# Mutating a nanobody against a WYL domain-containing protein

The target was a WYL domain-containing protein from Sphingomonadaceae.

Target sequence: MLFPMSEPRKILSLQPSTKTPEEREAEALALLTLAIGRKQCVRWTYNEVDMEAAPQAVYLKKESLYCDAVVTHRNGVKSKELKLGSFRLSGLKGIKLSENGSELWPDIQLSDGRYGVIIAAWGQT

Starting nanobody, numbered sequentially along the chain: QVQLVESGGGSVQAGGSLRLSCAASGKLGGVMNLGWFRQAPGKEREGVAALQPVLGRTYYADSVKGRFTVSLDNAKNTVYLQMNSLKPEDTALYYCAAAKRYLYRPLDPEKYNYWGQGTQVTVSA

Here is the predicted structure of the unmutated complex.
């Protein structure tokens, strides 16, 4: 039986009873990659702030995984000014898909060297 | 904390096939890389095939492309290496390995943390 490579949510174990940083990072990687491909926003908690964000790129830099995203809401309050932020995946807690669609950040420069190795990005393979 | 046990090695004539299995157990949450490696006498350990289950990606050394297939059975937590059209040059001790952190180069053995004991494959002319 071939492994269904089109199912990115499958991992060796889906049953973490207490999550390690590596398990949080793996869950975030899977969900952010899915959200970028579906053009969906995500929700997460970062530094005790509940955020809704439009993910733009997931990348590896200096052996750490990051997501560049535009935070659209903080603790349920719409952001007054949108900007692109960078978030280490290991610091994202409680990540979930949002029902809301995401939009491309028009000024993102994916060829910029700051991105290191891109894993997933809006509009790219 | 990740245990890997290989099986399925043996002797076969050139042109033959073997299927290696690697049963994984223990704390598998967060494992992002699973790989097959081999070492022939007097040579350095080299990557043969790898998969990244969270991203659904597979990787093969050039010397085995089109002949070997790596796959994962999530229900059994077992990684397989199907080896077809075997050549005497494929003779080696084959190892299964795992790593929890995302790897940019999944065929690089130096980045893997968990290793099986190995299973011998011998291909006679």
């Amino acid at each position: 039986m071939l492994f269904p490579m089109s199912e990115p949510r499958k991992i060796l174990s889906l049953q973490p009873s207490t999550k390690t940083p590596e398990e949080r990072e793996a869950e975030a990687l899977a969900l952010l990659t899915l959200a970028i491909g579906r053009k969906q926003c995500v929700r997460w908690t970062y530094n005790e702030v509940d955020m809704e964000a439009a993910p733009q790129a997931v990348y590896l830099k200096k052996e750490s995984l990051y997501c560049d995203a535009v935070v659209t809401h903080r603790n349920g309050v719409k952001s007054k000014e949108l900007k692109l932020g960078s978030f280490r995946l290991s610091g994202l807690k409680g990540i979930k898909l949002s029902e809301n669609g995401s939009e491309l950040w028009p000024d993102i420069q994916l060829s910029d060297g700051r991105y290191g190795v891109i894993i997933a990005a809006w509009g790219q393979t | 904390q990740v245990q890997l046990v290989e099986s399925g090695g043996g002797s076969v004539q050139a042109g033959g096939s073997l299927r290696l299995s690697c049963a994984a157990s223990g704390k598998l949450g967060g494992v992002m890389n699973l790989g097959w490696f081999r070492q022939a006498p007097g040579k350095e350990r080299e990557g043969v095939a790898a998969l990244q289950p969270v991203l659904g990606r597979t990787y093969y050394a050039d010397s085995v492309k089109g002949r070997f297939t790596v796959s994962l059975d999530n229900a059994k937590n077992t990684v397989y290496l199907q080896m077809n059209s075997l050549k005497p040059e494929d003779t080696a001790l084959y190892y299964c390995a795992a790593a929890k952190r995302y790897l940019y180069r999944p065929l690089d053995p130096e980045k893997y943390n968990y290793w099986g004991q190995g299973t011998q494959v011998t291909v006679s002319a």

All structures and binding changes came from computational modelling, not from measurement.

## Trial 1: Tyr104 to Arg

Tyr104, in the nanobody's CDR3, rested against target Val117. Changing it to Arg lowered predicted affinity, and the starting design remained the current lead. The variant could not be placed reliably, perhaps because a charged side chain suited this nonpolar spot poorly.

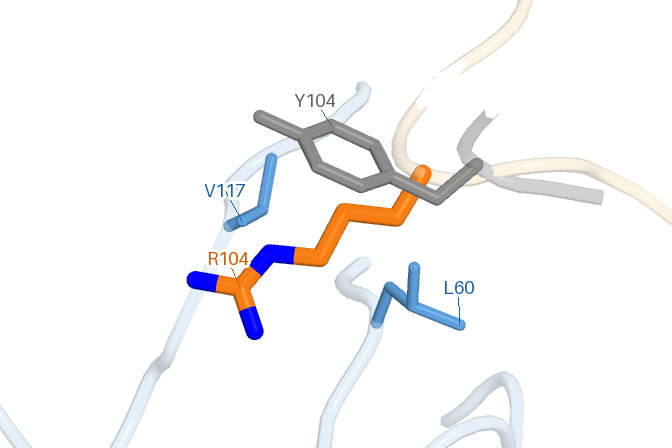
Tyr104 to Arg near target Leu60 and Val117, with the old side chain gray, the new one orange and target residues blue. The close-ups each come from a single predicted structure, whose polar contacts are dashed; the text goes by what most predictions agree on, which may be fewer bonds.

## Trial 2: Tyr102 to Ser

CDR3's Tyr102 lay against target Leu65 and Ile119. With Ser there, the design came out behind in the prediction. No dependable pose emerged; Ser was probably too small and polar to cover these hydrophobic residues.

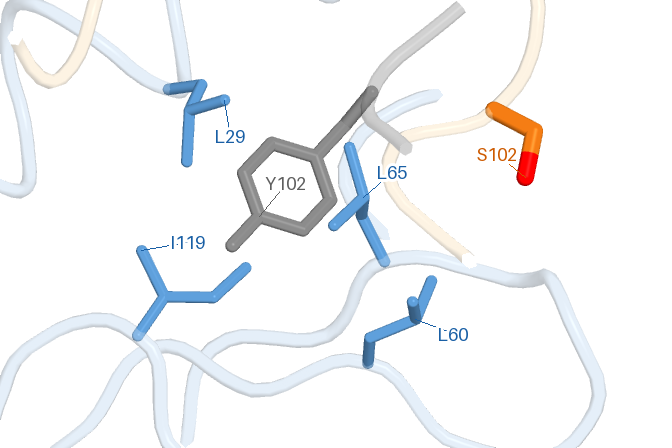
Tyr102 to Ser beside target Leu29, Leu60, Leu65 and Ile119.

## Trial 3: Leu55 to Asp

Leu55 in CDR2, which contacted target Leu29, became Asp. The mutation was predicted to be deleterious. The binding mode became uncertain, plausibly reflecting the cost of burying a carboxylate against a leucine.

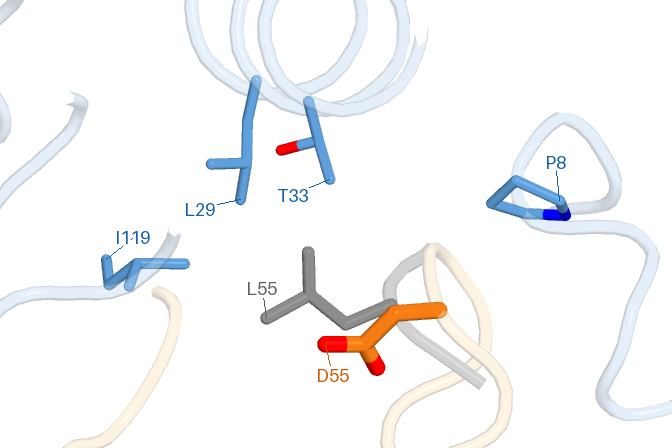
Leu55 to Asp, overlaid on the earlier pose, near target Leu29, Thr33 and Ile119.

## Trial 4: Arg101 to Tyr

Arg101 in CDR3 only grazed target Glu63. Its replacement by Tyr gave a poorer predicted binder. There was no trustworthy pose, but a positive charge near the glutamate may have helped even without close contact.

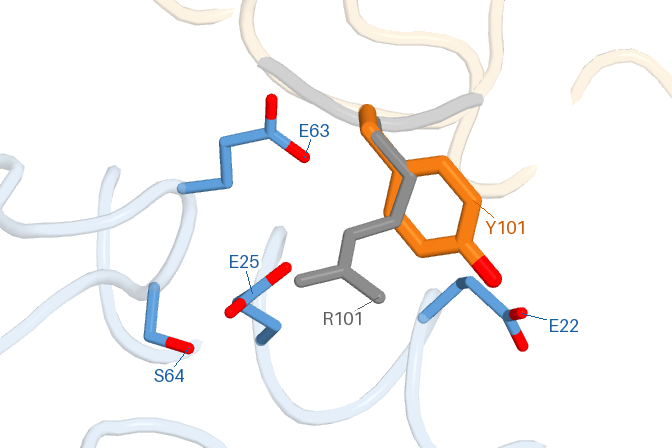
Arg101 to Tyr, overlaid on the earlier pose, near target Glu22, Glu25 and Glu63.

## Trial 5: Met32 to Leu and Leu55 to Val

CDR1's Met32, against target Ala26, became Leu, while CDR2's Leu55, against target Leu29, became Val. The pair came out ahead in the prediction and became the current lead.

In a shifted pose, Leu32 covered target Ala26 and Leu29, and Val55 met target Ile119. Binder Arg57 gained contact with that isoleucine and a hydrogen bond to the backbone of target Ile118, while binder Arg101 formed a salt bridge with target Glu63. Reshaping two hydrophobic side chains may have seated the loops better, though neither mutation could be credited alone.

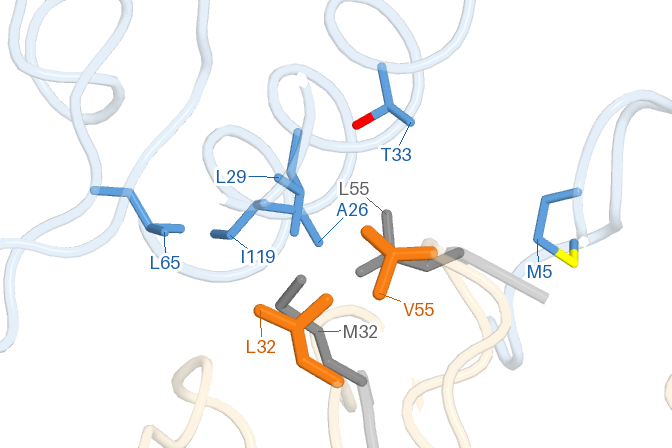
Met32 to Leu and Leu55 to Val with target Ala26, Leu29 and Ile119.

## Trial 6: Tyr102 to Asp

Binder Tyr102 now touched target Leu29, Leu60, Leu65 and Ile119. With Asp in its place, predicted affinity was far lower. The complex had no well-defined arrangement. As with Ser, the likely problem was losing a broad ring from a hydrophobic patch, here compounded by a charge.

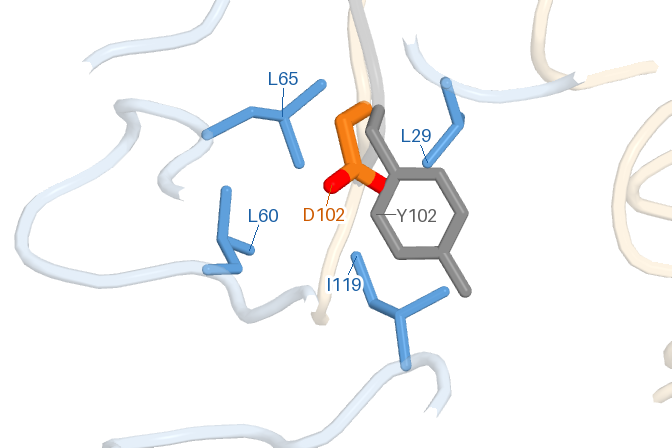
Tyr102 to Asp, overlaid on the earlier pose, among target Leu29, Leu60, Leu65 and Ile119.

## Trial 7: Gly56 to Ile

Gly56 in CDR2 had no consistent contact with the target. The Ile variant scored far below the current lead. It could not be positioned confidently, and contacts did not explain the loss. The loop may need glycine's small size or backbone freedom.

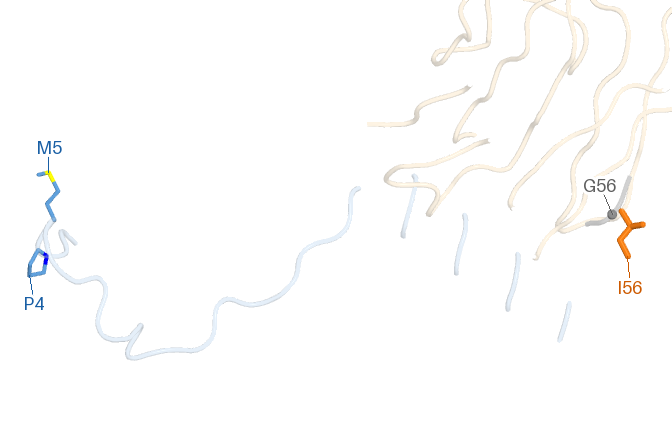
Gly56 to Ile near target Pro4 and Met5.

## Trial 8: Tyr104 to His

Binder Tyr104, still against target Val117, became His. This was predicted to be beneficial and was carried forward. The pose moved, but His104 kept the same partner, so contacts offered no clear explanation. A compact, largely neutral ring may fit here better than either Tyr or the long, charged Arg.

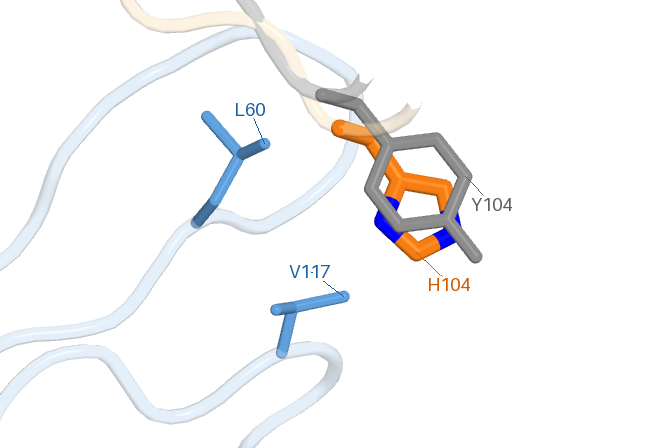
Tyr104 to His beside target Leu60 and Val117.

## Trial 9: Gly29 to Lys and Leu103 to Phe

CDR1's Gly29, which brushed target Glu23, became Lys, and CDR3's Leu103, which brushed target Leu60, became Phe. The result was a much poorer predicted binder. No reliable pose was found. Either larger side chain might have crowded the interface edge, but their effects could not be separated.

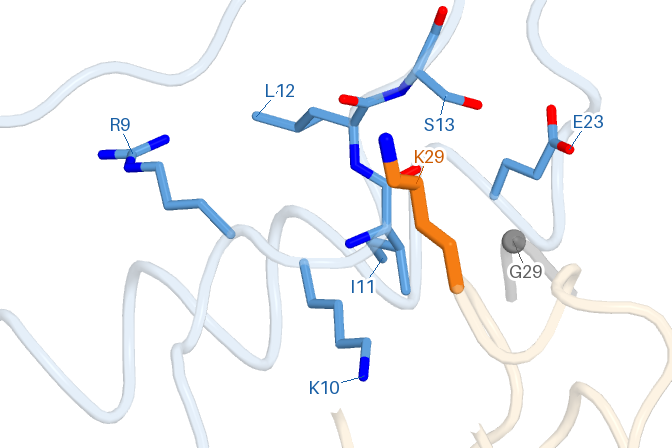
Gly29 to Lys, overlaid on the earlier pose, near target Ile11, Leu12 and Glu23.

## Trial 10: Gly56 to Ser and Leu103 to Gln

Binder Gly56, without a steady partner, became Ser, while Leu103, at the fringe of target Leu60, became Gln. Together they came out far behind in the prediction. The nanobody's placement was unresolved. This fitted a need for glycine at position 56, although the polar Gln could also have been responsible.

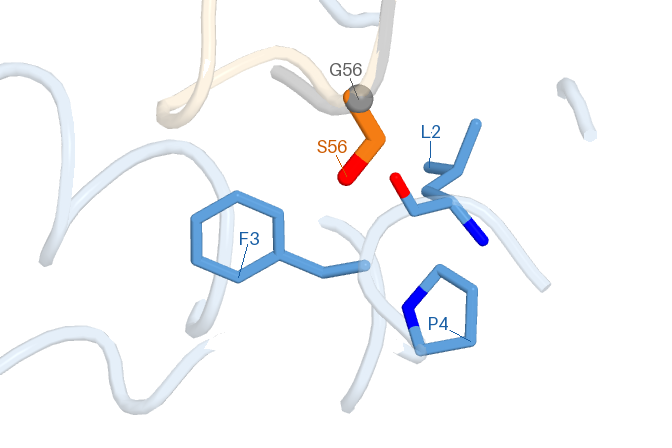
Gly56 to Ser, overlaid on the earlier pose, near target Leu2, Phe3 and Pro4.

## Trial 11: Gly29 to Ser

Binder Gly29, in marginal contact with target Glu23, became Ser. The variant scored below the current lead. In an altered pose, Ser29 hydrogen-bonded to that glutamate and binder His104 reached target Leu60, but binder Lys100 lost its packing against target Glu22. The new hydrogen bond apparently did not repay the rearrangement.

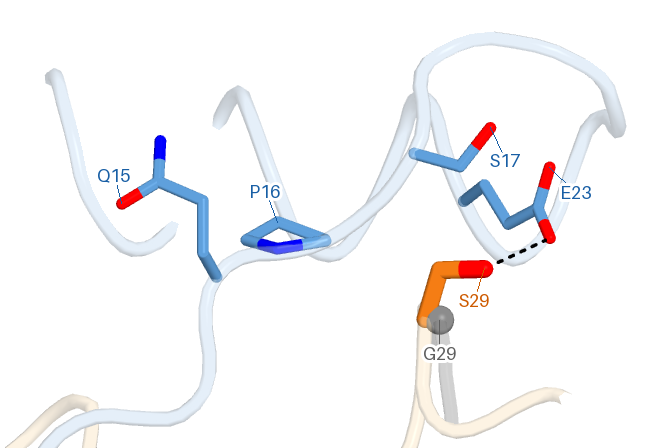
Gly29 to Ser near target Ser17 and Glu23, with the earlier binder overlaid on the new pose.

## Trial 12: Leu32 to Gly

Binder Leu32 sat against target Ala26 and Leu29. Replacing it with Gly was predicted to be strongly deleterious. No convincing pose remained, probably because removing the side chain left a gap against the nonpolar face of the target helix.

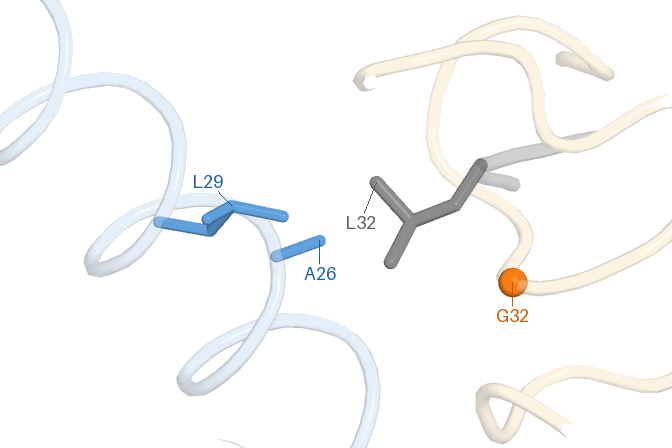
Leu32 to Gly opposite target Ala26 and Leu29.

## Trial 13: Val54 to Tyr

Val54 in CDR2 contacted target Leu29 and Ala30. Tyr made a better predicted binder, which became the current lead. The ring lay against target Ile11, Ala26 and Ala30, while the pose adjusted and binder Lys100 stopped packing against target Glu22. The small alanines probably left room on the helix for a broad aromatic side chain.

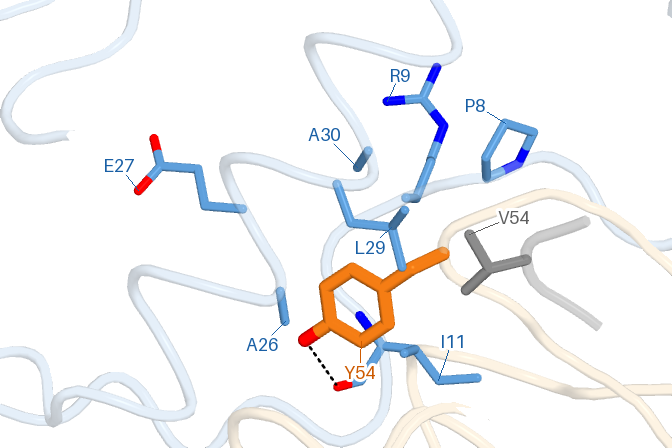
Val54 to Tyr with target Ile11, Ala26, Leu29 and Ala30.

## Trial 14: Gly30 to Tyr and Lys100 to Ala

CDR1's Gly30, which skimmed target Glu22, Glu23 and Ala26, became Tyr. CDR3's Lys100, salt-bridged to target Glu22, became Ala. Predicted affinity was much lower. Without a credible pose, crowding by Tyr and loss of the charge pair both remained possible causes.

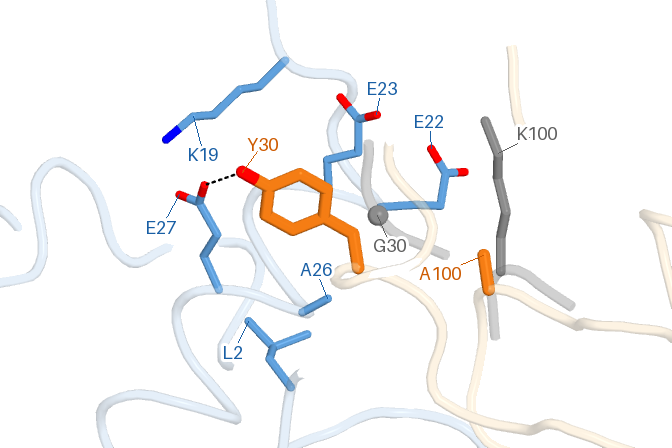
Gly30 to Tyr and Lys100 to Ala near target Glu22, Glu23 and Ala26.

## Trial 15: Ala99 to Arg

Ala99 in CDR3 had no regular target partner. The Arg variant scored above the current lead and replaced it. Arg99 formed a salt bridge with target Glu63 as the pose shifted, and binder Tyr102 lost contact with target Leu29. Reaching the acidic loop residue with a long, positive side chain likely outweighed that loss.

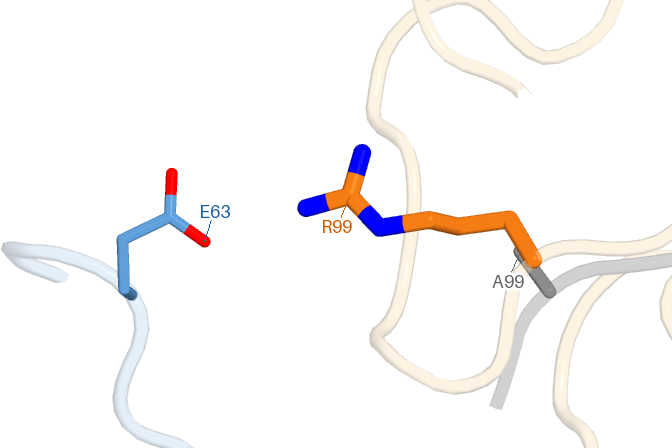
Ala99 to Arg with target Glu63.

## Trial 16: Tyr54 to Ile

Binder Tyr54, by now against target Ala26, Glu27 and Ala30, became Ile. The design came out behind in the prediction. In a changed pose, Ile54 touched target Leu12, Ala26, Leu29 and Ala30, and binder Val55 and Lys100 gained packing against target Ile119 and Glu22, respectively. These additions did not explain the result; a flat ring may simply match the helix better than branched Ile or Val.

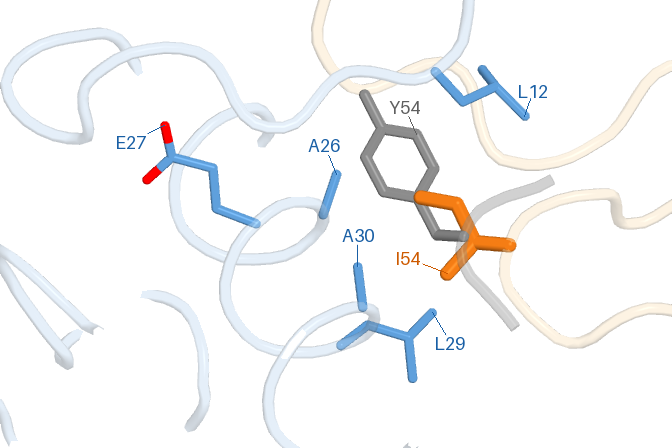
Tyr54 to Ile with target Leu12, Ala26, Glu27, Leu29 and Ala30.

## Trial 17: Arg101 to Leu

Binder Arg101, again only grazing target Glu63, became Leu. Predicted affinity was lower, and the mutation was dropped. Leu101 made similarly faint contact. As with Tyr, losing a positive charge near an acidic surface was a plausible cause.

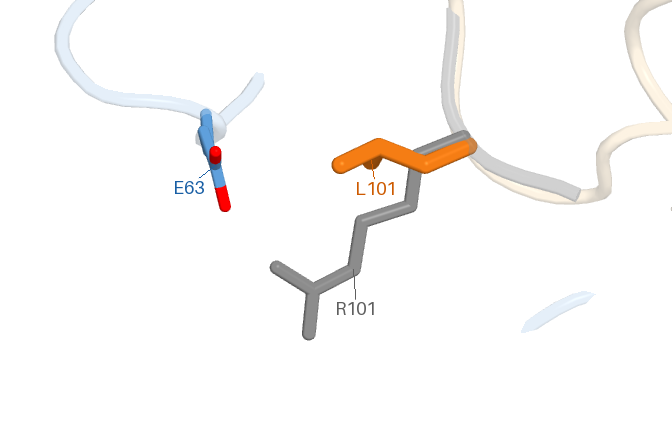
Arg101 to Leu near target Glu63.

## The final design

The best design, from trial 15, combined Met32 to Leu, Val54 to Tyr, Leu55 to Val, Ala99 to Arg and Tyr104 to His. It was a far better predicted binder than the start, with an interface modelled at moderate confidence.

Final sequence: QVQLVESGGGSVQAGGSLRLSCAASGKLGGVLNLGWFRQAPGKEREGVAALQPYVGRTYYADSVKGRFTVSLDNAKNTVYLQMNSLKPEDTALYYCAARKRYLHRPLDPEKYNYWGQGTQVTVSA

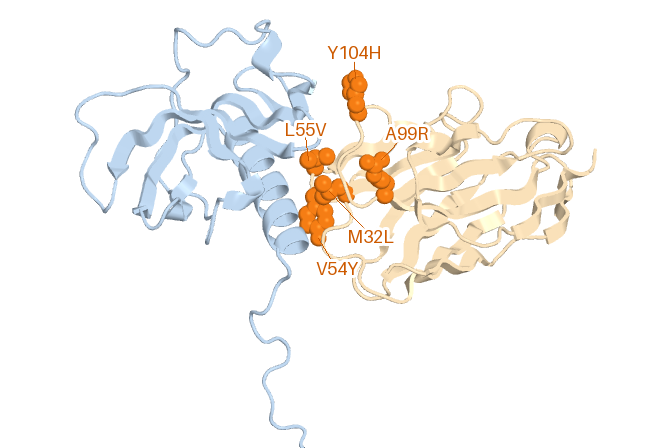
The final complex, with the target pale blue, the binder pale orange and side chains that differ from the start as orange spheres.

## What the predictions favored

On the target helix, the predictions favored hydrophobic cover: binder Leu32 over target Ala26 and Leu29, aromatic Tyr54 over target Ala26, Glu27 and Ala30, and nonpolar Val55 against target Leu29. On the strands they favored rings, with binder Tyr102 on target Leu65 and Ile119 and the smaller His104 on target Val117. Binder Arg57, never varied, hydrogen-bonded to the backbone of target Ile119. Near target Glu63, positive charge was preferred at binder positions 99 and 101.

In the binder, the predictions disfavored Asp at 55, Arg at 104, small or polar replacements at 102, and removing the side chain at 32. The glycines at 29 and 56 were best left alone, while the evidence against changing 30, 100 and 103 came only from paired mutations.